Designing a minibinder against NLRP4

The surface that the binder covered on human NACHT, LRR and PYD domains-containing protein 4 (NLRP4) was mostly helical, a patch of aromatic side chains bordered by charged ones. Every structure and binding outcome described here came from computational prediction, and none was measured.

Target sequence: GSMAASFFSDFGLMWYLEELKKEEFRKFKEHLKQMTLQLELKQIPWTEVKKASREELANLLIKHYEEQQAWNITLRIFQKMDRKDLCMKVMRERTGYTKTYQAHAKQKFSRLE

Starting binder, 73 residues: NEEDKEEERRLKRLKRALMALLKKLRAALAKSTDEEEKEEIEAQLAQVRAQGKELFREYIRLRAKMARRAAQQ

Backbone model:
Amino acid sequence: GSMAASFFSDFGLMWYLEELKKEEFRKFKEHLKQMTLQLELKQIPWTEVKKASREELANLLIKHYEEQQAWNITLRIFQKMDRKDLCMKVMRERTGYTKTYQAHAKQKFSRLE
Amino acid sequence: NEEDKEEERRLKRLKRALMALLKKLRAALAKSTDEEEKEEIEAQLAQVRAQGKELFREYIRLRAKMARRAAQQ
């Protein structure tokens, strides 16, 4: 289907990719290639991934896998790279967003009461 | 509602401005051969990254507000 990513979806991803050093970003791209092959996901052409800036790669991820899957893939790669600090940061900042998009947040209310 | 839409337009303008600055700074860093200049550009990049994360958090808060309002209707 068409790209449904919001104007800000790739923006969020981009800033977490910005926290990777140059060598870590190169390794992120290699993990992306391997992981998407293993999961039998639609492949982003390697020539596009290899040359992509952090902004461009975030856009490619959202375009090809849509928002939720793009974030799931990213979190899995961060975990594989021993960057659990980034995984925790993403989960803290995105958990509020995800919960509020669900009009029926039964888990949230049952835990508080 | 119109207040939330106005705020979203403001955040989008800020995003575009911040992305333009980030691109400019990264290009300048790539061209620089002076270590003192590189350090200054890196400092500016750190500030842009901090602003970008803050802007993203503002966007998350706005989307949460809009979702709550929609659920009440």

The binder began with two helices laid across target Phe7, Phe8, Phe11, Met14 and Trp15. Around this patch, its lysines and arginines formed salt bridges with target Asp10, Glu18, Glu19 and Glu93. Each candidate was made from the running best and compared with it.

The first candidate, Leu18Phe, came out behind in the prediction. Leu18, on the binder's first helix, had rested against target Trp15, and with phenylalanine the binder could not be placed reliably. The rigid ring may have been too large for the space beside the tryptophan.

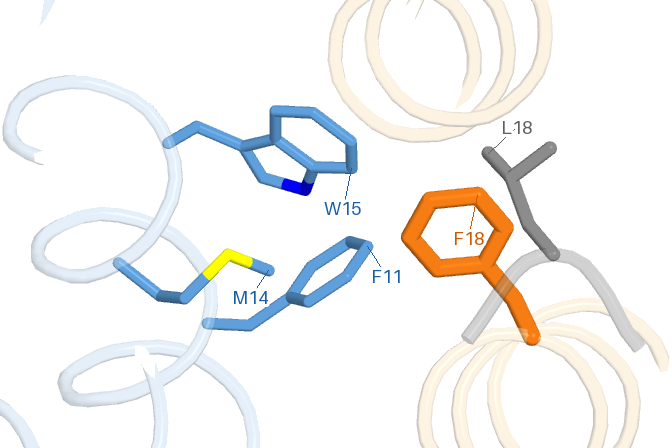
Leu18Phe, with the old side chain in gray, the new one in orange, and target Phe11, Met14 and Trp15 in blue. Throughout, dashed lines are the polar contacts of just the one model drawn; the description keeps to bonds found in a majority of the models.

Leu55Ile left the modelled interaction about the same and was not kept. Both side chains reached from the second helix to target Phe11, which suggested that this hydrophobic contact tolerated either branching pattern.

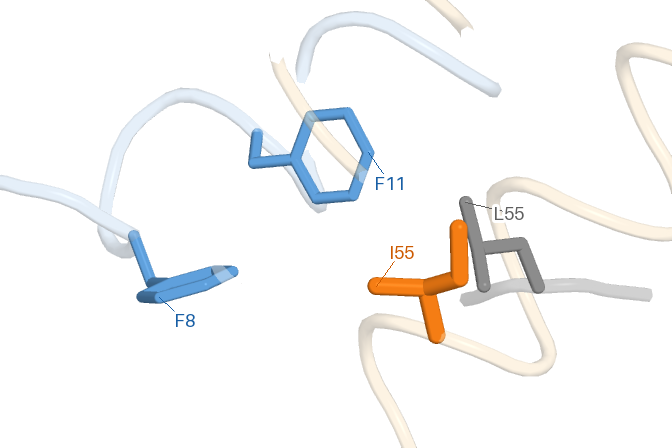
Leu55Ile beside target Phe8 and Phe11.

Arg57His was predicted to destabilize the complex. The arginine, on the second helix, had formed a salt bridge with target Glu93, and the variant had no dependable binding arrangement. Histidine is shorter and mostly neutral, so it probably could not replace that charge pair.

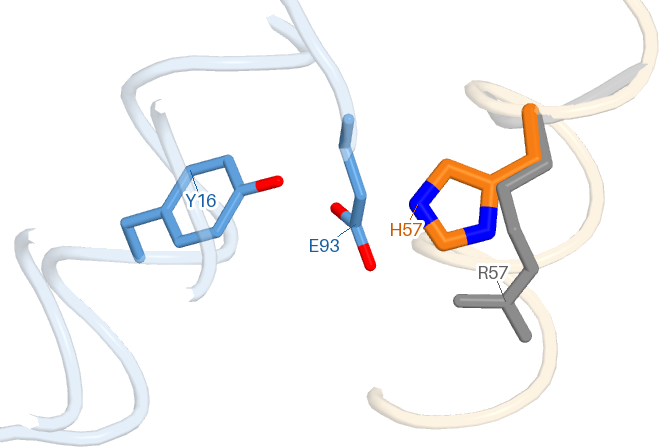
Arg57His laid onto the earlier design's pose, with target Tyr16 and Glu93.

Asn1Asp came out about level in the prediction, so the starting design remained the running best. Neither residue, in the loop at the binder's tip, made lasting contact with the target.

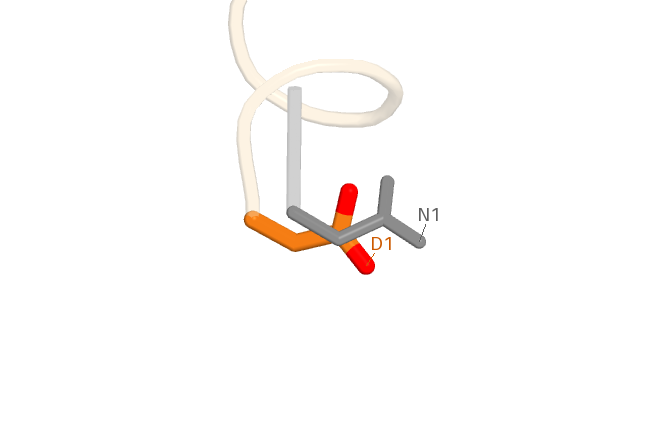
Asn1Asp, with no target residue close enough to be drawn.

Ile60Val made no appreciable difference to the prediction and was set aside. Valine, one carbon smaller, still met target Tyr97 from the second helix, apparently doing the same job as isoleucine.

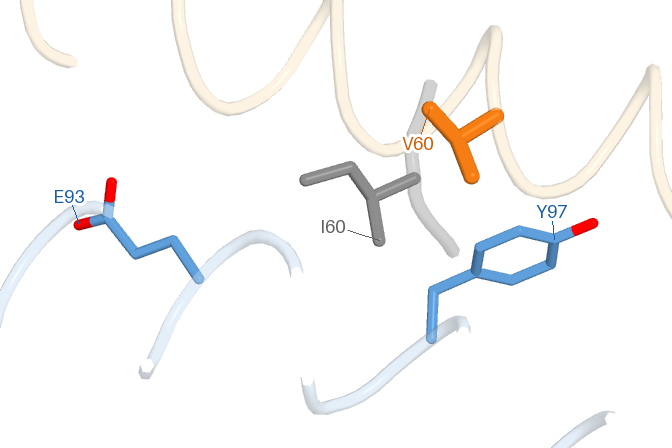
Ile60Val with target Glu93 and Tyr97.

With Arg26Ile, the modelled interaction got weaker. Arg26, on the first helix, had paired with target Glu18 while lying near the like charge of target Arg54. Isoleucine removed the charge, and no convincing placement of the binder emerged. The attraction had probably been worth more than the repulsion cost.

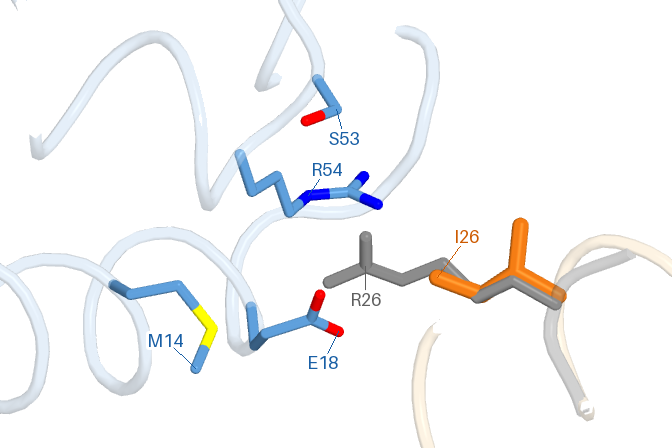
Arg26Ile laid onto the earlier design's pose, with target Met14, Glu18, Ser53 and Arg54.

Arg26Lys/Lys53Gln/Ala71Met came out ahead in the prediction and became the running best. Lys26 preserved the salt bridge to target Glu18, still near Arg54. On the second helix, Lys53 had leaned on target Trp15 and paired with Glu19, but had also sat close to the positive target Lys89. Neutral Gln53 instead made a hydrogen bond to Glu19. Near the end of that helix, Met71 reached target His104 and Lys108, where alanine had had no steady partner.

The binder also shifted, bringing its Ala64 against target Tyr97 and its Arg68 against target His104. Reduced repulsion and a longer contact surface were both plausible reasons for the gain, but no single swap could be credited.

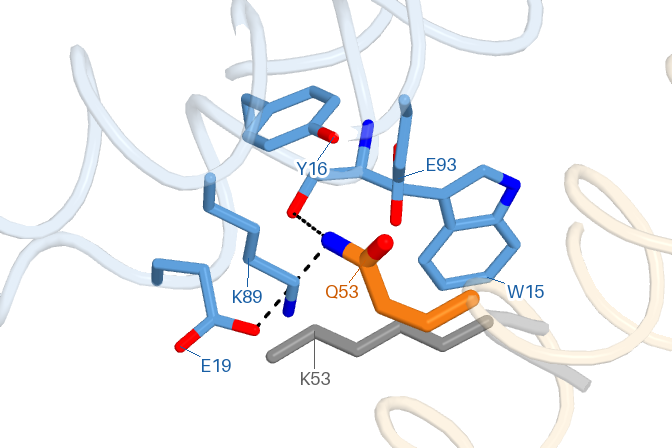
Lys53Gln with target Trp15, Tyr16, Glu19, Lys89 and Glu93.

Ile60Leu fell behind this new running best in the prediction. Isoleucine by now touched both target Phe7 and Tyr97, whereas leucine kept only Tyr97. The lost aromatic contact was the likely cost.

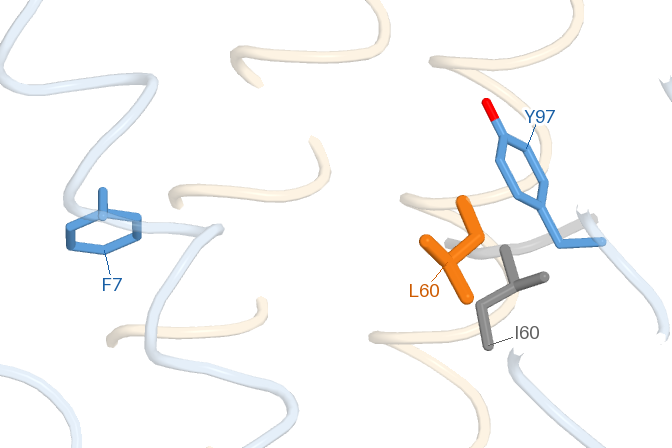
Ile60Leu with target Phe7 and Tyr97.

Arg63Ile weakened the modelled interaction. The arginine, on the second helix, had only grazed target Ser6 and Tyr97. Isoleucine settled against target Thr100, but the binder moved and its Ala64 came away from Tyr97. The new hydrophobic contact apparently did not compensate for the rearrangement.

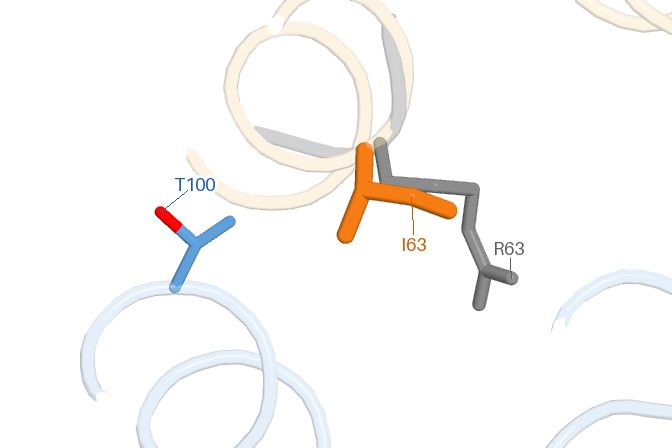
Arg63Ile with target Thr100, the old binder laid onto the new pose.

Met19Ile was predicted to stabilize the complex greatly and was carried forward. Methionine, on the first helix, had lain against target Met14 and Glu55, and isoleucine kept both while adding Trp15. Elsewhere, binder Tyr59 gained contact with target Phe11, and binder Leu22 lost Trp15. A compact, branched side chain has less freedom to lose on binding and may have fitted this patch more snugly, although the modest contact changes did not fully explain so large a gain.

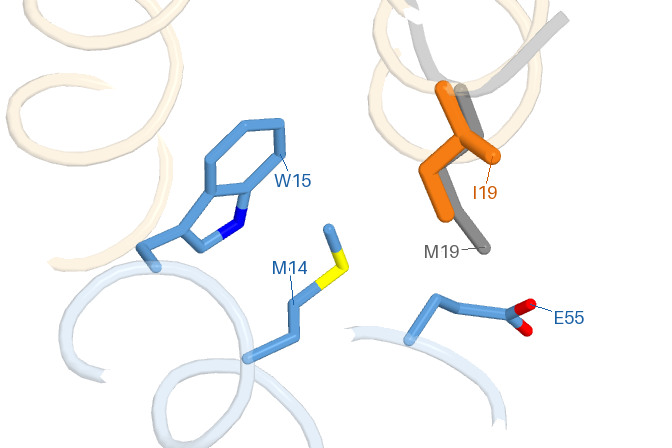
Met19Ile among target Met14, Trp15 and Glu55.

Leu18Val/Lys23Arg/Ile60Leu came out far behind in the prediction. Val18 still touched target Trp15, and Arg23 formed a salt bridge with target Glu55, which lysine had only brushed. Leu60 held target Tyr97 but not Phe7. The binder shifted so that its Leu11 met target Phe8 and its Lys12 met Phe7 and Phe8. Meanwhile binder Ile19 lost Glu55, binder Phe56 lost Phe7, and binder Arg49 lost its hydrogen bond to the backbone of target Glu18. The new salt bridge evidently did not offset these losses, which could not be assigned to one swap.

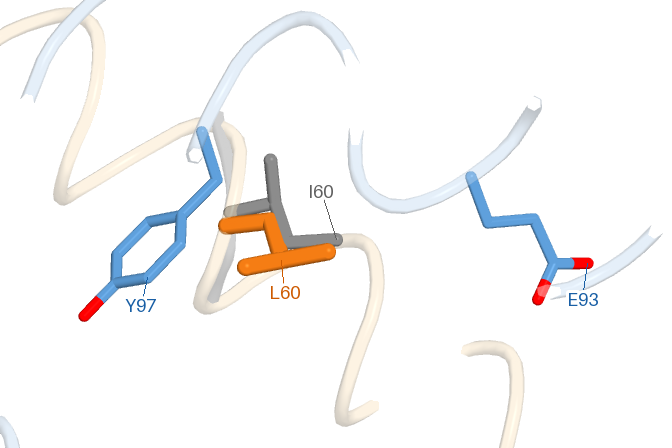
Ile60Leu with target Glu93 and Tyr97, the old binder laid onto the new pose.

Arg49Lys/Phe56Tyr/Arg68Met, all on the second helix, made the modelled interaction weaker. Lys49 retained the salt bridge to target Glu18 and touched Trp15, but lacked arginine's backbone hydrogen bond. Phe56 had nestled among target Phe7, Phe11, Gly12, Tyr16 and Trp71, of which tyrosine kept only Phe11 and Gly12. Met68 stayed against target His104.

Binder Leu11 and Lys12 again picked up the target's Phe7 and Phe8 patch, while binder Leu18, Tyr59 and Ile60 lost target Trp15, Phe11 and Phe7, respectively. The tyrosine hydroxyl may have suited the aromatic pocket poorly, but that swap was not tested alone.

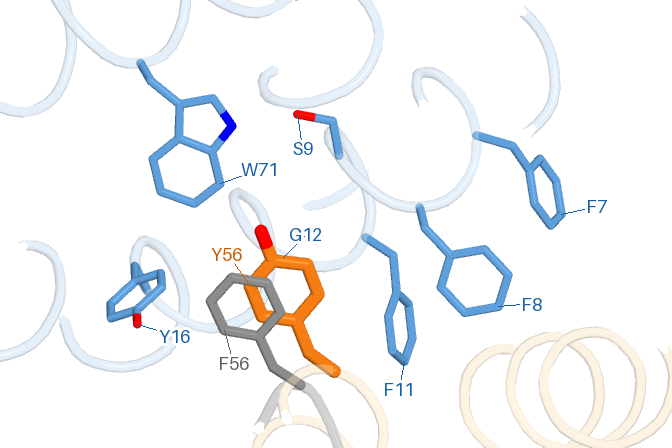
Phe56Tyr with target Phe7, Phe8, Ser9, Phe11, Gly12, Tyr16 and Trp71.

Lys15Ala was predicted to destabilize the complex severely. From the first helix, lysine had hydrogen bonded to the backbone of target loop residues Asp10 and Phe11 and lain along Phe11 and Met14. Alanine touched Phe7 and Phe11 but had no side-chain donor. The binder shifted, its Leu11 and Lys12 gaining the same aromatic contacts as before, while its Ile19 lost target Met14 and Glu55 and its Phe56 lost Phe7. The lysine had probably held the helix in register with the loop.

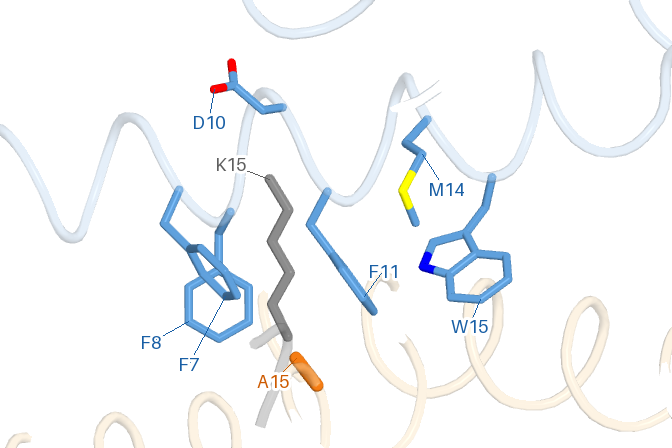
Lys15Ala with target Phe7, Phe8, Asp10, Phe11, Met14 and Trp15.

With Leu22Tyr, the modelled interaction became much weaker. Leucine, on the first helix, had sat against target Glu18, and the tyrosine variant yielded no trustworthy arrangement. Crowding by the larger ring was a reasonable guess, with no new contacts to confirm it.

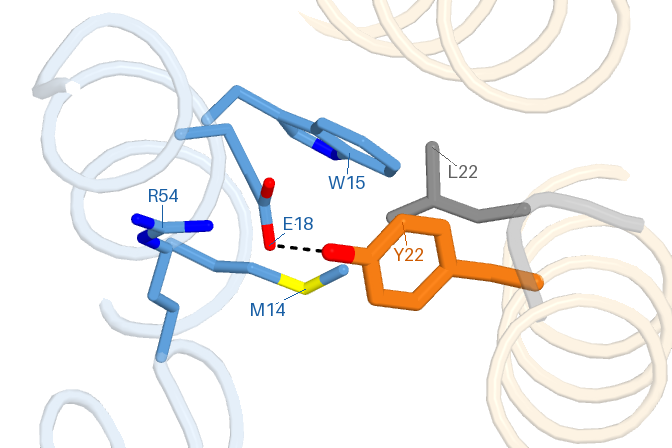
Leu22Tyr with target Met14, Trp15, Glu18 and Arg54.

Ile60Leu, tried alone on the running best that carried Ile19, came out ahead in the prediction and was kept. This time leucine retained both target Phe7 and Tyr97, although binder Ala67 and Met71 lost target Tyr101. Only Met19Ile distinguished this background from the one in which the lone swap had lost, so it may have seated the binder where leucine could reach Phe7. The contacts did not show why leucine then surpassed isoleucine.

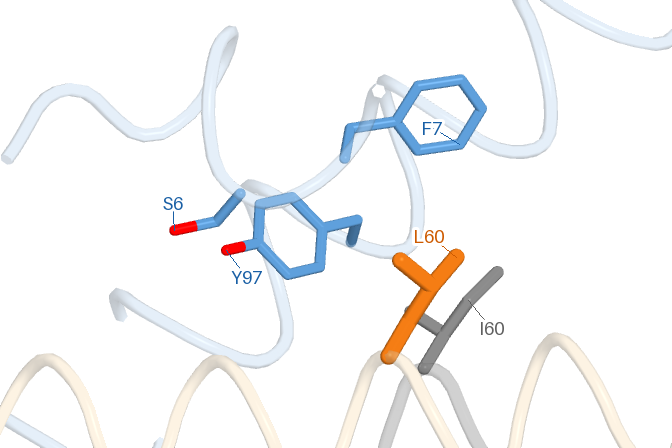
Ile60Leu with target Ser6, Phe7 and Tyr97.

Arg63Glu finished far behind in the prediction. Arginine had lightly brushed target Ala5, Ser6 and Ser9, whereas glutamate just reached target Tyr101 in a shifted complex. Binder Leu11 and Lys12 once more met the Phe7 and Phe8 patch, and binder Lys15 lost its backbone hydrogen bonds and its contact with target Met14. Since both replacements at position 63 moved the binder, arginine may have helped orient it, in a way its faint contacts did not reveal.

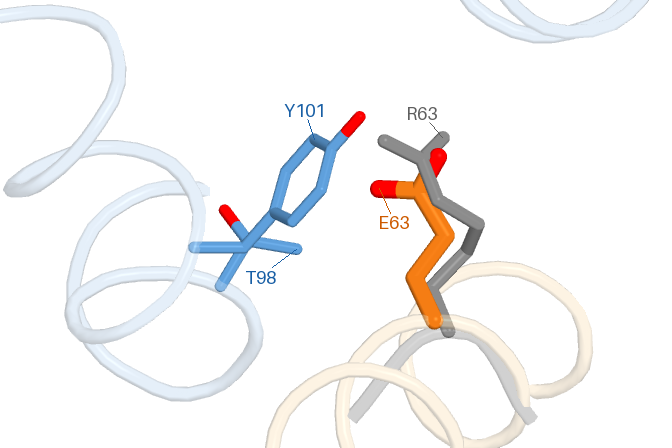
Arg63Glu with target Thr98 and Tyr101, the old binder laid onto the new pose.

Phe56Asp was predicted to destabilize the complex. Of the pocket around phenylalanine, aspartate kept only target Gly12, and it formed a salt bridge with target Arg94. Binder Leu22 and Val48 gained target Trp15, and binder Leu60 traded Phe7 for Arg94. Binder Lys15 lost its hydrogen bond to target Asp10, and binder Ala64 lost target Tyr101. A charge pair seemed a poor substitute for a ring that filled the pocket.

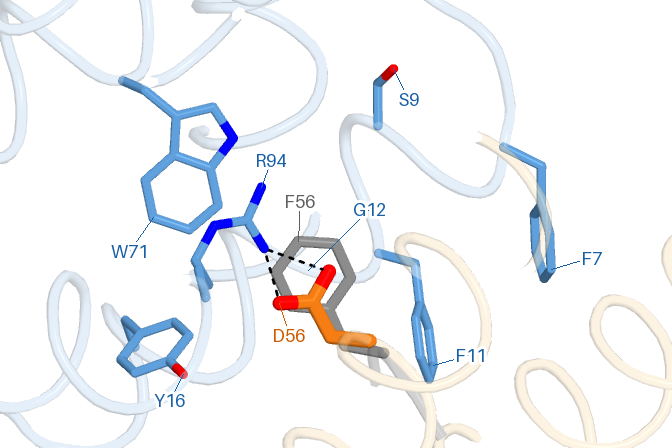
Phe56Asp with target Phe7, Ser9, Phe11, Gly12, Tyr16, Trp71 and Arg94.

The best design overall carried Met19Ile/Arg26Lys/Lys53Gln/Ile60Leu/Ala71Met. It came out far ahead of the start in the prediction, with a confidently modelled interface.

Final sequence: NEEDKEEERRLKRLKRALIALLKKLKAALAKSTDEEEKEEIEAQLAQVRAQGQELFREYLRLRAKMARRAMQQ

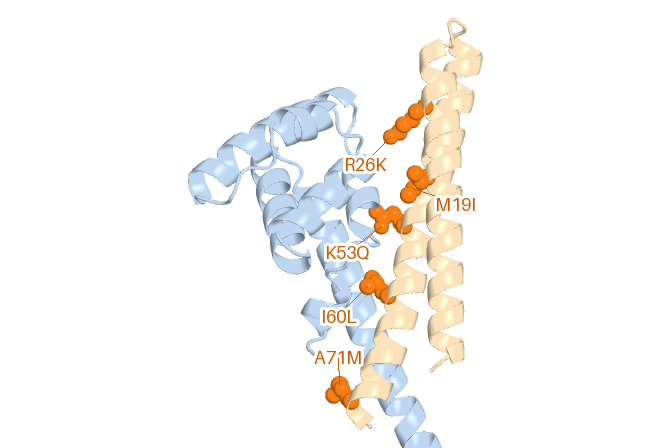
The whole final complex, with the target in pale blue, the binder in pale orange, and side chains that differ from the start as orange spheres.

The predictions favored a binder with a closely fitted hydrophobic center: Leu18 against target Trp15, Ile19 against target Met14 and Glu55, Phe56 in the aromatic pocket, and leucine or isoleucine at position 55 against target Phe11. Position 60 did best with an aliphatic side chain spanning target Phe7 and Tyr97, and leucine was preferred only once Ile19 was present. Around that center, they favored binder Lys15 bonded to the target loop backbone, positive side chains at 26 and 49 facing target Glu18, Arg57 facing target Glu93, and arginine at 63. Binder Gln53 and Met71 were supported only as part of a group, and Met71 ended without a steady contact.

The predictions argued against aromatic rings at binder positions 18 and 22, aspartate at 56, and swaps that removed the positive charge at 15, 26, 57 or 63. New salt bridges and added contacts with target Phe8 brought no net predicted benefit when the central packing or the backbone hydrogen bonds were lost along the way.